The target is a CdiI immunity protein domain-containing protein from Actinokineospora globicatena; the sequence used here may cover just one domain of it. Its site is almost entirely helical, a nonpolar surface bordered by acidic residues and a pair of arginines.

Target sequence: MSAADDLDTDLGLVRDFLVEHYRDEPSDDRAATRALDRFNENPPRTARIALAFRRVIDAELPEGDLQRLAFSCTGRDLLTDDDARAYLEHVFEANLFDLAIDDIED

The starting design was a 75-residue minibinder: MPYKKEVKELLKKAKKYIKNPKKYPDTADGLIEAANELIAALEPIAKRSKTARRIIRFLKVLRYLVLLIKEDLEQ

Predicted structure:
């Protein structure tokens, strides 16, 4: 079993998700809202994408790789890999938890 | 929609596990069981509540994700 092959798959899933919902969308809140509507379509696929986010965020990637992924997918000018990781963490939390919590706190 | 507090409590516990599963290794089965219980409780309501249907779909995502992480840690 190759960990590198699994990471490449996870990177692709993260990339595809960001390109679909966050590229050309200046508001992270609006992007997350659109992505949440897609959660209702396919729970197993959504869970796999969320796992991919977790794995990519926790992975030890070569210097600059995470910054380049975030910039190429979203256009965000993130100065370091640590800034990119924090942004991916923000996207992960917004899509998986924060919008769902807001819907039920009323 | 009923069960709002129970769903919120489950989400908070699940968030801790999902963000740091090695720190909370014994919670996965309980999270899956609680999600199953809430899905079952909400299913009769789903016929007349869009919010309940959306929450059920999200609980299924959460359950799948917790299961995937648990399996990942066991390998």
């Amino acid at each position: 079993m190759s960990a590198a092959d699994d990471l490449d798959t996870d990177l692709g899933l993260v990339r595809d998700f960001l390109v679909e919902h966050y590229r050309d969308e200046p508001s992270d809140d609006r992007a997350a809202t659109r992505a949440l509507d897609r959660f209702n379509e396919n729970p197993p696929r959504t869970a796999r994408i969320a796992l991919a986010f977790r794995r990519v965020i926790d992975a030890e990637l070569p210097e600059g790789d995470l910054q380049r992924l975030a910039f190429s997918c979203t256009g965000r000018d993130l100065l370091t890999d640590d800034d990119a990781r924090a942004y991916l963490e923000h996207v992960f939390e917004a899509n998986l938890f924060d919008l769902a919590i807001d819907d039920i706190e009323d | 929609m009923p069960y709002k507090k129970e769903v919120k409590e489950l989400l908070k516990k699940a968030k801790k596990y999902i963000k740091n599963p090695k720190k909370y290794p014994d919670t996965a089965d309980g999270l899956i069981e609680a999600a199953n219980e809430l899905i079952a409780a909400l299913e009769p309501i789903a016929k007349r509540s869009k919010t309940a249907r959306r929450i059920i779909r999200f609980l299924k995502v959460l359950r799948y994700l917790v299961l995937l992480i648990k399996e990942d840690l066991e390998q």

Binder helix 1 lay along the target's Phe92, Phe97 and Ile104. Helix 3 covered the target's Pro43, Ala47, Leu51 and Leu96, with salt bridges to the target's Asp103 and Arg55 at either end. All structures and binding effects described here, however plausible, were computed and not measured.

## Variant 1: I55M, V61N, L68S

Mutating helix 3 with I55M, V61N and L68S gave a design predicted to bind far worse than the start. Binder Ile55 had touched target Ile104, while Val61 and Leu68 of the binder covered the target's Pro43, Thr46, Ala47 and Leu51. The variant could not be placed reliably, plausibly because two polar side chains now faced a mostly nonpolar surface.

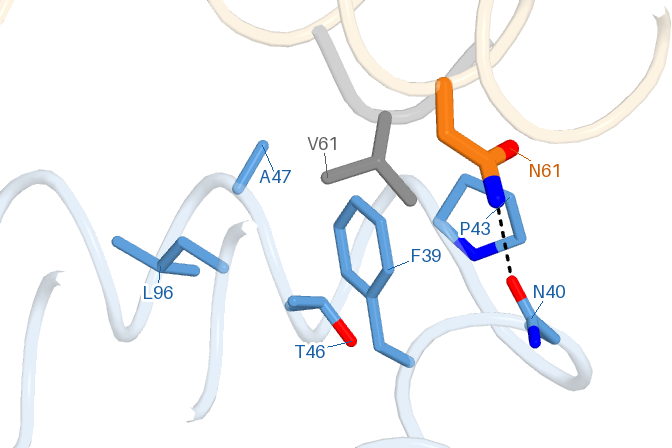
V61N near target Pro43, Thr46 and Ala47, with the old side chain gray, the new one orange and target residues blue. Dashes in these pictures mark polar contacts in a single prediction; only those that persist from model to model count as bonds in the text.

## Variant 2: L11I, F58H

With L11I and F58H, the binder came out ahead of the start in the prediction. Its Leu11 had only grazed the target, whereas Ile11 rested on target Ile101. Binder His58 kept the phenylalanine's contacts with target Leu96 and Ala100 and added a hydrogen bond to the Leu96 backbone, which a phenyl ring cannot make. Either change may have helped, and both were carried forward.

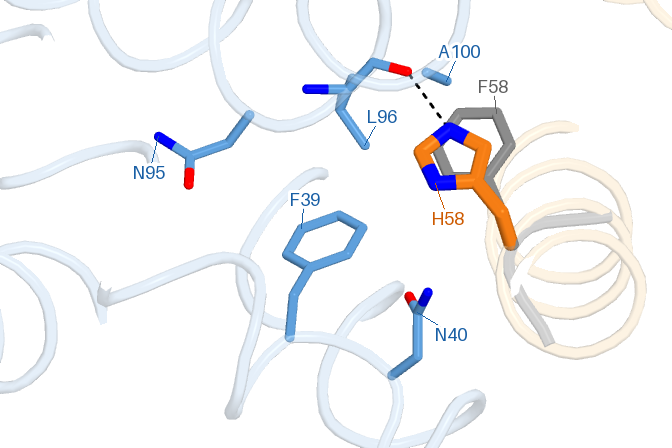
F58H beside target Leu96 and Ala100.

## Variant 3: K4R, I69D, D72E

The predicted effect of K4R, I69D and D72E on the best design so far was strongly negative. Binder Arg4 kept a hydrogen bond to the backbone of target Glu105 but stopped packing against that residue. The new Asp69 and Glu72 both paired with target Arg54, and the bridge to target Arg55 survived. These gains may have been outweighed by putting a charge where isoleucine had brushed target Leu51. Binder Ile18 also lost target Phe92.

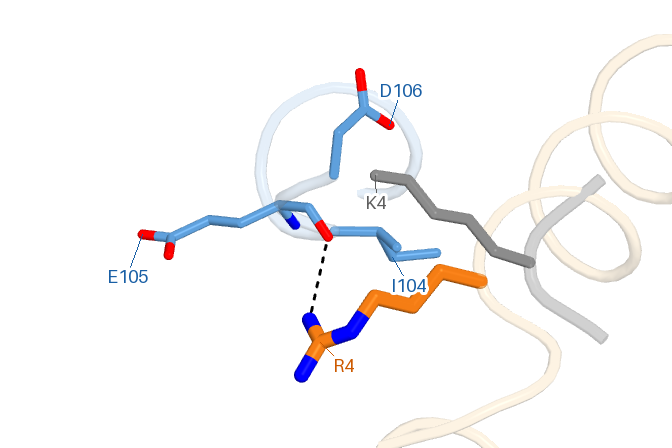
K4R near target Ile104, Glu105 and Asp106.

## Variant 4: K60A, L65I, L68K

K60A, L65I and L68K together scored far below the best design so far. Binder Ala60 no longer reached target Pro43. At binder position 65, isoleucine touched target Ala47 and Ala50 but gave up the leucine's hold on Leu51 and Leu96, and binder Lys68 kept target Leu51 while losing Ala47. Thinner packing and a charge on this nonpolar patch are both likely costs.

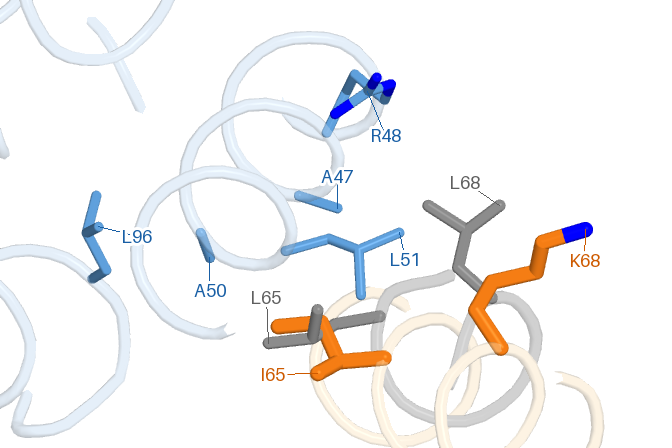
L65I and L68K facing target Ala47, Ala50, Leu51 and Leu96.

## Variant 5: K8L, Y64L

The variant carrying K8L and Y64L was predicted to bind better and became the best design so far. Binder Leu8 traded the lysine's hydrogen bond to the target Ile104 backbone for broader packing across Ile101, Ile104 and Glu105. Binder Leu64 sat on target Pro44 and Ala47, where tyrosine had covered Pro43 and Pro44. The binder's Lys4 took over the backbone bond, and its Lys12 gained contact with target Ile101 and a salt bridge to Glu105. Better nonpolar coverage may explain the gain, though neither mutation was tested alone.

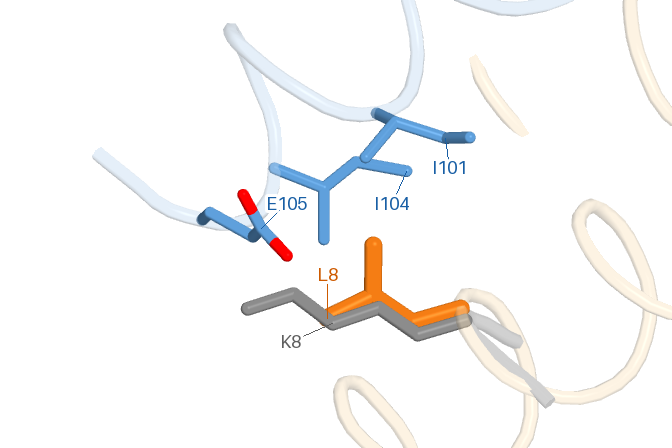
K8L against target Ile101, Ile104 and Glu105.

## Variant 6: R54F, R63K

R54F and R63K left the prediction essentially unchanged and were not kept. Binder position 54 exchanged its salt bridge with target Asp103 for packing on Leu36, Leu99 and Ile104, while position 63 made no lasting contact in either form. The binder's Leu8 and Ile11 lost some packing, which may have cancelled any benefit.

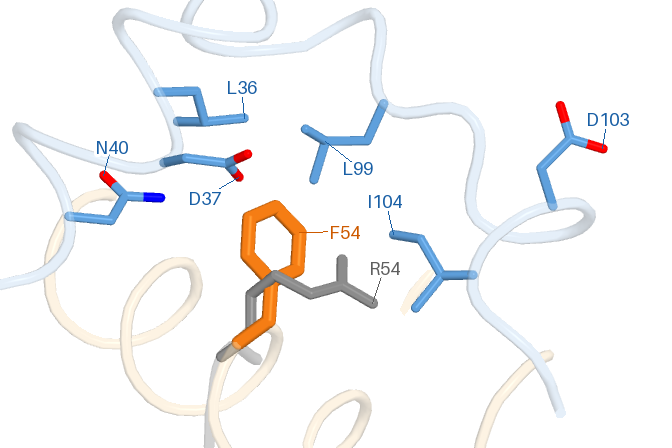
R54F among target Leu36, Leu99, Asp103 and Ile104.

## Variant 7: A14I, L68V, D72E

The combination of A14I, L68V and D72E fell far behind the best design so far in the prediction. Binder Ile14, like alanine, only skimmed target Phe97. The shorter binder Val68 held target Leu51 but lost Ala47, and binder Glu72 bridged to target Arg54 as well as Arg55. With packing also gained elsewhere on helix 3, the contacts do not explain so large a drop.

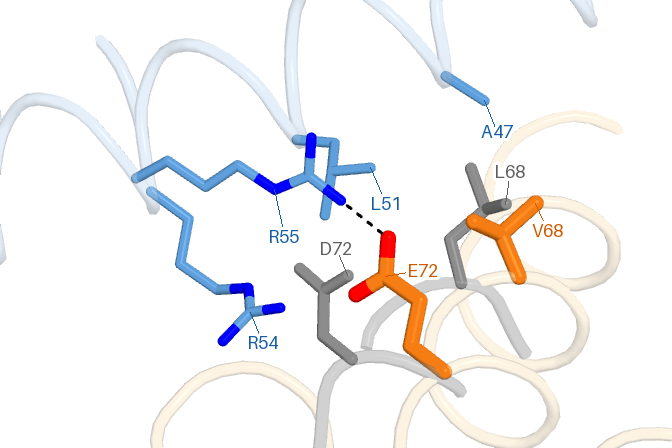
D72E and L68V near target Ala47, Leu51, Arg54 and Arg55.

## Variant 8: L8Q, D72Y

L8Q with D72Y had a large negative predicted effect. Binder Gln8 retained target Ile104 but lost Ile101 and Glu105, as binder Lys12 also did. Binder Tyr72 leaned on target Arg55 without the aspartate's charge pairing. Although binder Val7 picked up target Ile104, uncovering Ile101 is a plausible part of the cost.

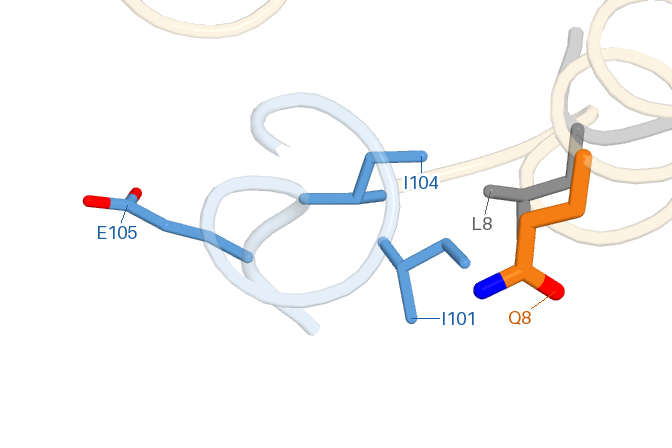
L8Q beside target Ile101, Ile104 and Glu105.

## Variant 9: I18F, I69V

After I18F and I69V, the binder scored below the best design so far. Its Phe18 kept the isoleucine's contacts with target Phe92 and Phe97 and extended to target Ala50 and Arg54. Binder position 69 remained marginal to target Leu51. The binder's Leu65 and Leu68 both lost that leucine, suggesting that the bulky ring disturbed the seating of helix 3.

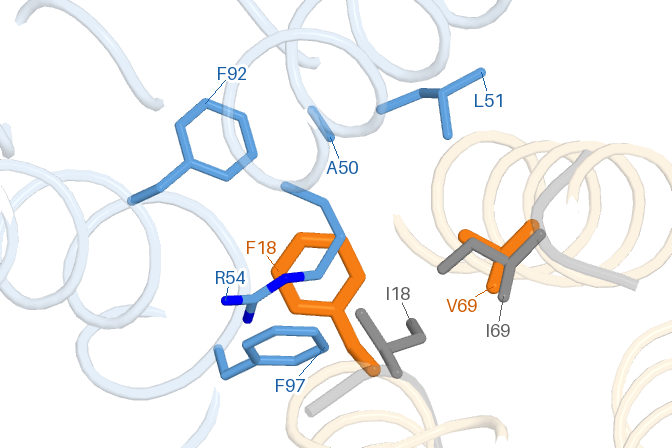
I18F and I69V with target Ala50, Leu51, Arg54, Phe92 and Phe97.

## Variant 10: R54N, D72Q

R54N plus D72Q came out level in the prediction, so the best design so far stood. The neutral amides gave up the salt bridges to target Asp103 and Arg55 and made only glancing contacts. These bridges at the ends of helix 3 therefore appear to contribute little, as is common for charge pairs exposed to water.

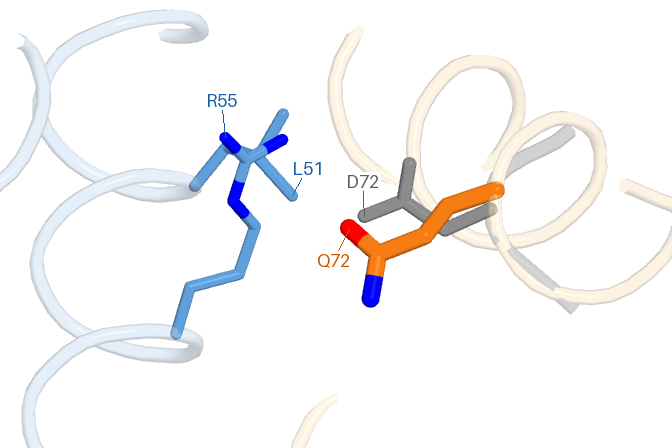
D72Q near target Leu51 and Arg55.

## Variant 11: I11L, L65F

Introducing I11L and L65F produced a variant predicted to bind far worse. Back as leucine, binder position 11 kept target Ile101 but swapped Phe97 for Ala100. Binder Phe65 added target Phe92 to its existing partners Ala50, Leu51 and Leu96, while binder Lys60 lost target Pro43. The ring may have been too large for its place, but the contacts give no clear cause.

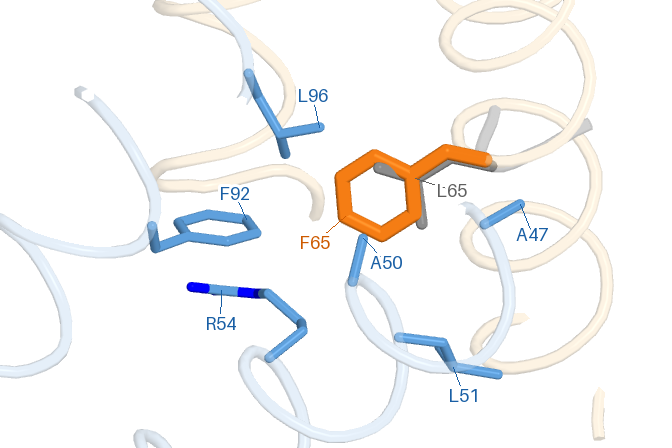
L65F among target Ala50, Leu51, Phe92 and Leu96.

## Variant 12: K4E, A14R

K4E and A14R put the binder far behind in the prediction, with no dependable model of the complex. Binder Lys4 had hydrogen-bonded to target Ile104 near the acidic end of that chain, where glutamate could be repelled. Binder Ala14 had lain just at the edge of target Phe97, a nonpolar spot that probably suits a long, charged arginine poorly.

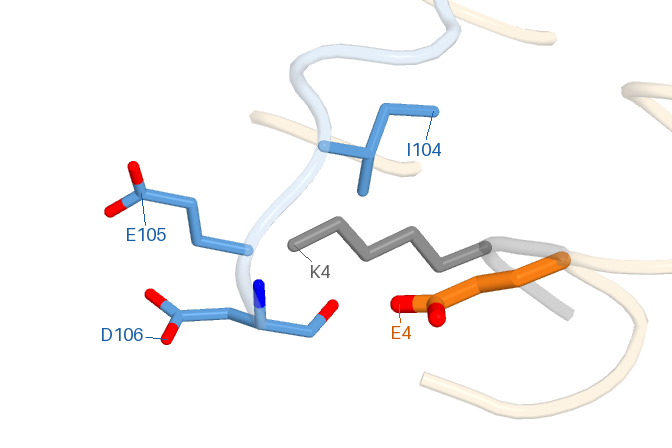
K4E near target Ile104, Glu105 and Asp106.

## Variant 13: K4E, V61A, L68F

The predicted effect of K4E, V61A and L68F was neutral, and none was retained. Binder Glu4 lost the hydrogen bond but still touched target Ile104. Binder Ala61 kept target Pro43 and Thr46 and exchanged Ala47 for Phe39, while binder Phe68 preserved the contacts with target Ala47 and Leu51. Both helix 3 positions thus seemed to accept some change in nonpolar size. Tolerance of K4E here also points to A14R as the likelier problem in variant 12.

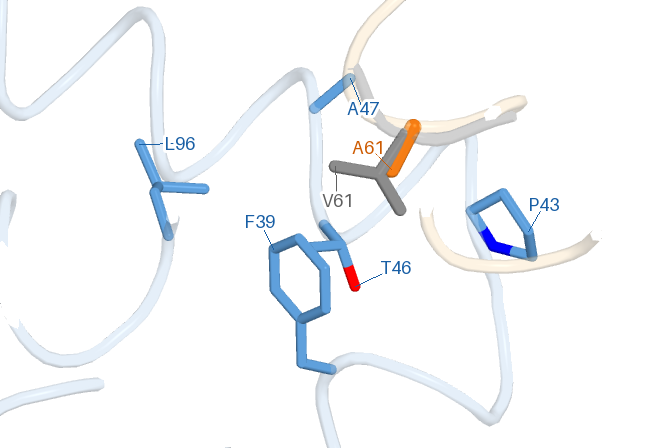
V61A beside target Phe39, Pro43, Thr46 and Ala47.

## Variant 14: R54I, L65P

Paired, R54I and L65P scored far below the best design so far. No trustworthy binding arrangement emerged. Binder Arg54 had been replaced in earlier variants without evident harm, so suspicion falls on proline, which tends to break helices and here replaced the leucine covering target Ala50, Leu51 and Leu96.

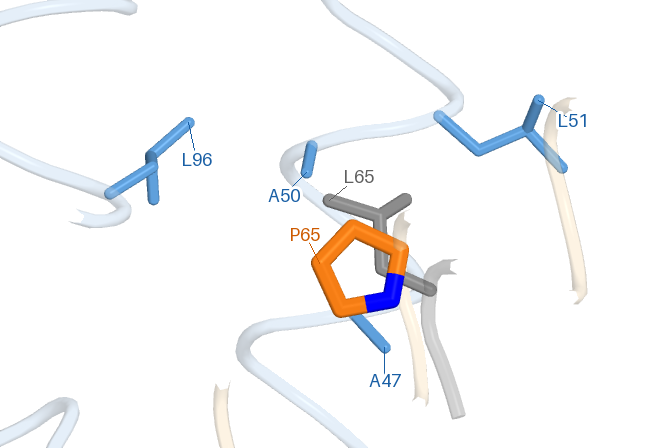
L65P facing target Ala50, Leu51 and Leu96.

## Variant 15: I11L, L64M, L65R

A binder with I11L, L64M and L65R was predicted to bind far worse, and its position on the target was uncertain. The first two mutations kept nonpolar side chains at positions that had touched target Phe97 and Ile101, and Pro44 and Ala47, respectively. Binder Arg65 is the more probable cause, since it would direct a charge at target Ala50, Leu51 and Leu96.

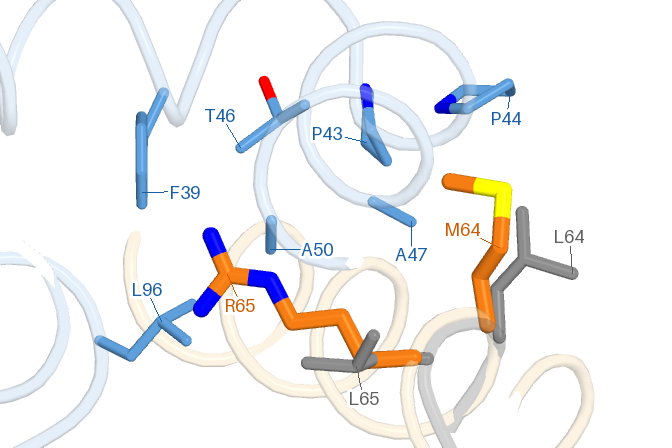
L65R and L64M, laid onto the earlier design's pose, near target Pro44, Ala47, Ala50 and Leu96.

## Variant 16: L8I, V61D

For L8I and V61D, the predicted effect was strongly negative, and the complex could not be modelled with confidence. Binder Ile8 preserved the nonpolar character of the leucine that had covered target Ile101 and Ile104. Binder Asp61, however, would have to shed water to occupy the valine's place against target Pro43, Thr46 and Ala47, a likely penalty that echoes the asparagine in variant 1.

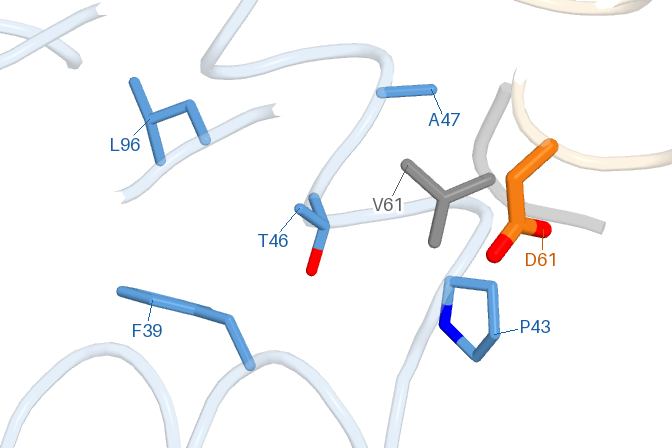
V61D near target Pro43, Thr46 and Ala47.

## Variant 17: A14V, I18V, K60M

A14V, I18V and K60M came out ahead of the best design so far in the prediction, and all were kept. Binder Val14 made firm contact with target Phe97, which alanine had scarcely reached. Binder Val18 still met target Phe92 and Phe97, and binder Met60 covered target Pro43 without the lysine's charge. Binder Lys15 gained target Glu93, while binder Leu65 lost target Leu96. A closer nonpolar fit may account for the result, but the credit cannot be divided.

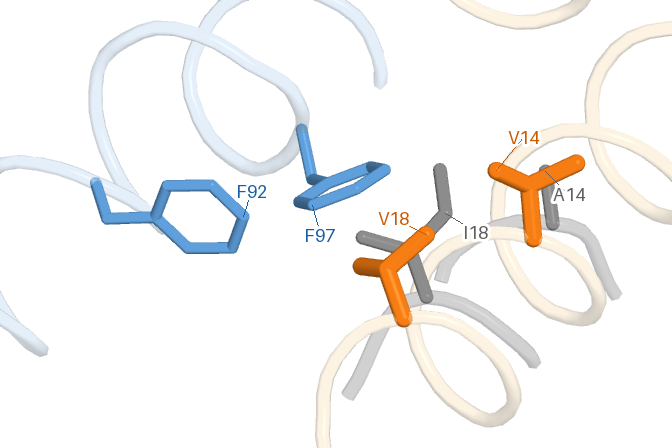
I18V and A14V against target Phe92 and Phe97.

## The resulting design

Variant 17 was the best overall: MPYKKEVLELIKKVKKYVKNPKKYPDTADGLIEAANELIAALEPIAKRSKTARRIIRHLMVLRLLVLLIKEDLEQ

It carried K8L, L11I, A14V, I18V, F58H, K60M and Y64L. It was predicted to bind far better than the start, with a confidently modelled interface.

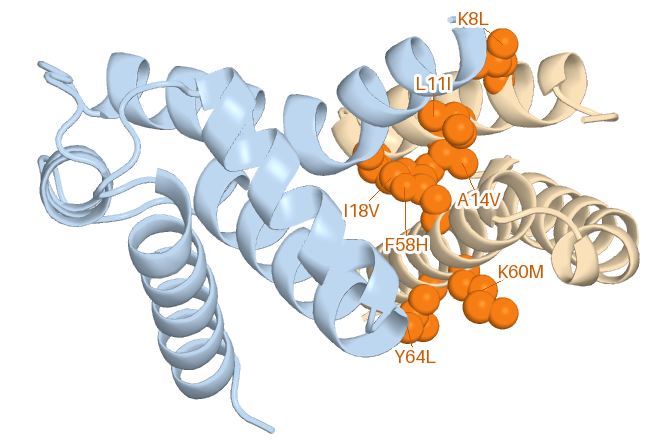
The whole final complex, with the target pale blue, the binder pale orange and side chains that differ from the start as orange spheres.

## What this target wants

The predictions favor medium-sized nonpolar side chains along both contacting helices. On binder helix 1, that means Leu8 and Ile11 around target Ile101, with valines at 14 and 18 by target Phe97 and Phe92. On binder helix 3, it means Met60, Val61 and leucines at 64, 65 and 68 over the target stretch from Pro43 to Leu51. Binder His58 offers both ring packing and a hydrogen bond to the backbone of target Leu96.

Because mutations always came in groups, rules for single positions are inferences. The predictions disfavor polar or charged residues at binder positions 61, 65 and 68, and probably arginine at 14, aspartate at 69 and phenylalanine at 18. Binder Leu65 looks the least replaceable, as every variant that altered it scored far lower. Salt bridges at the ends of helix 3 appear secondary: removing them changed little, and variants that added more still fell far behind.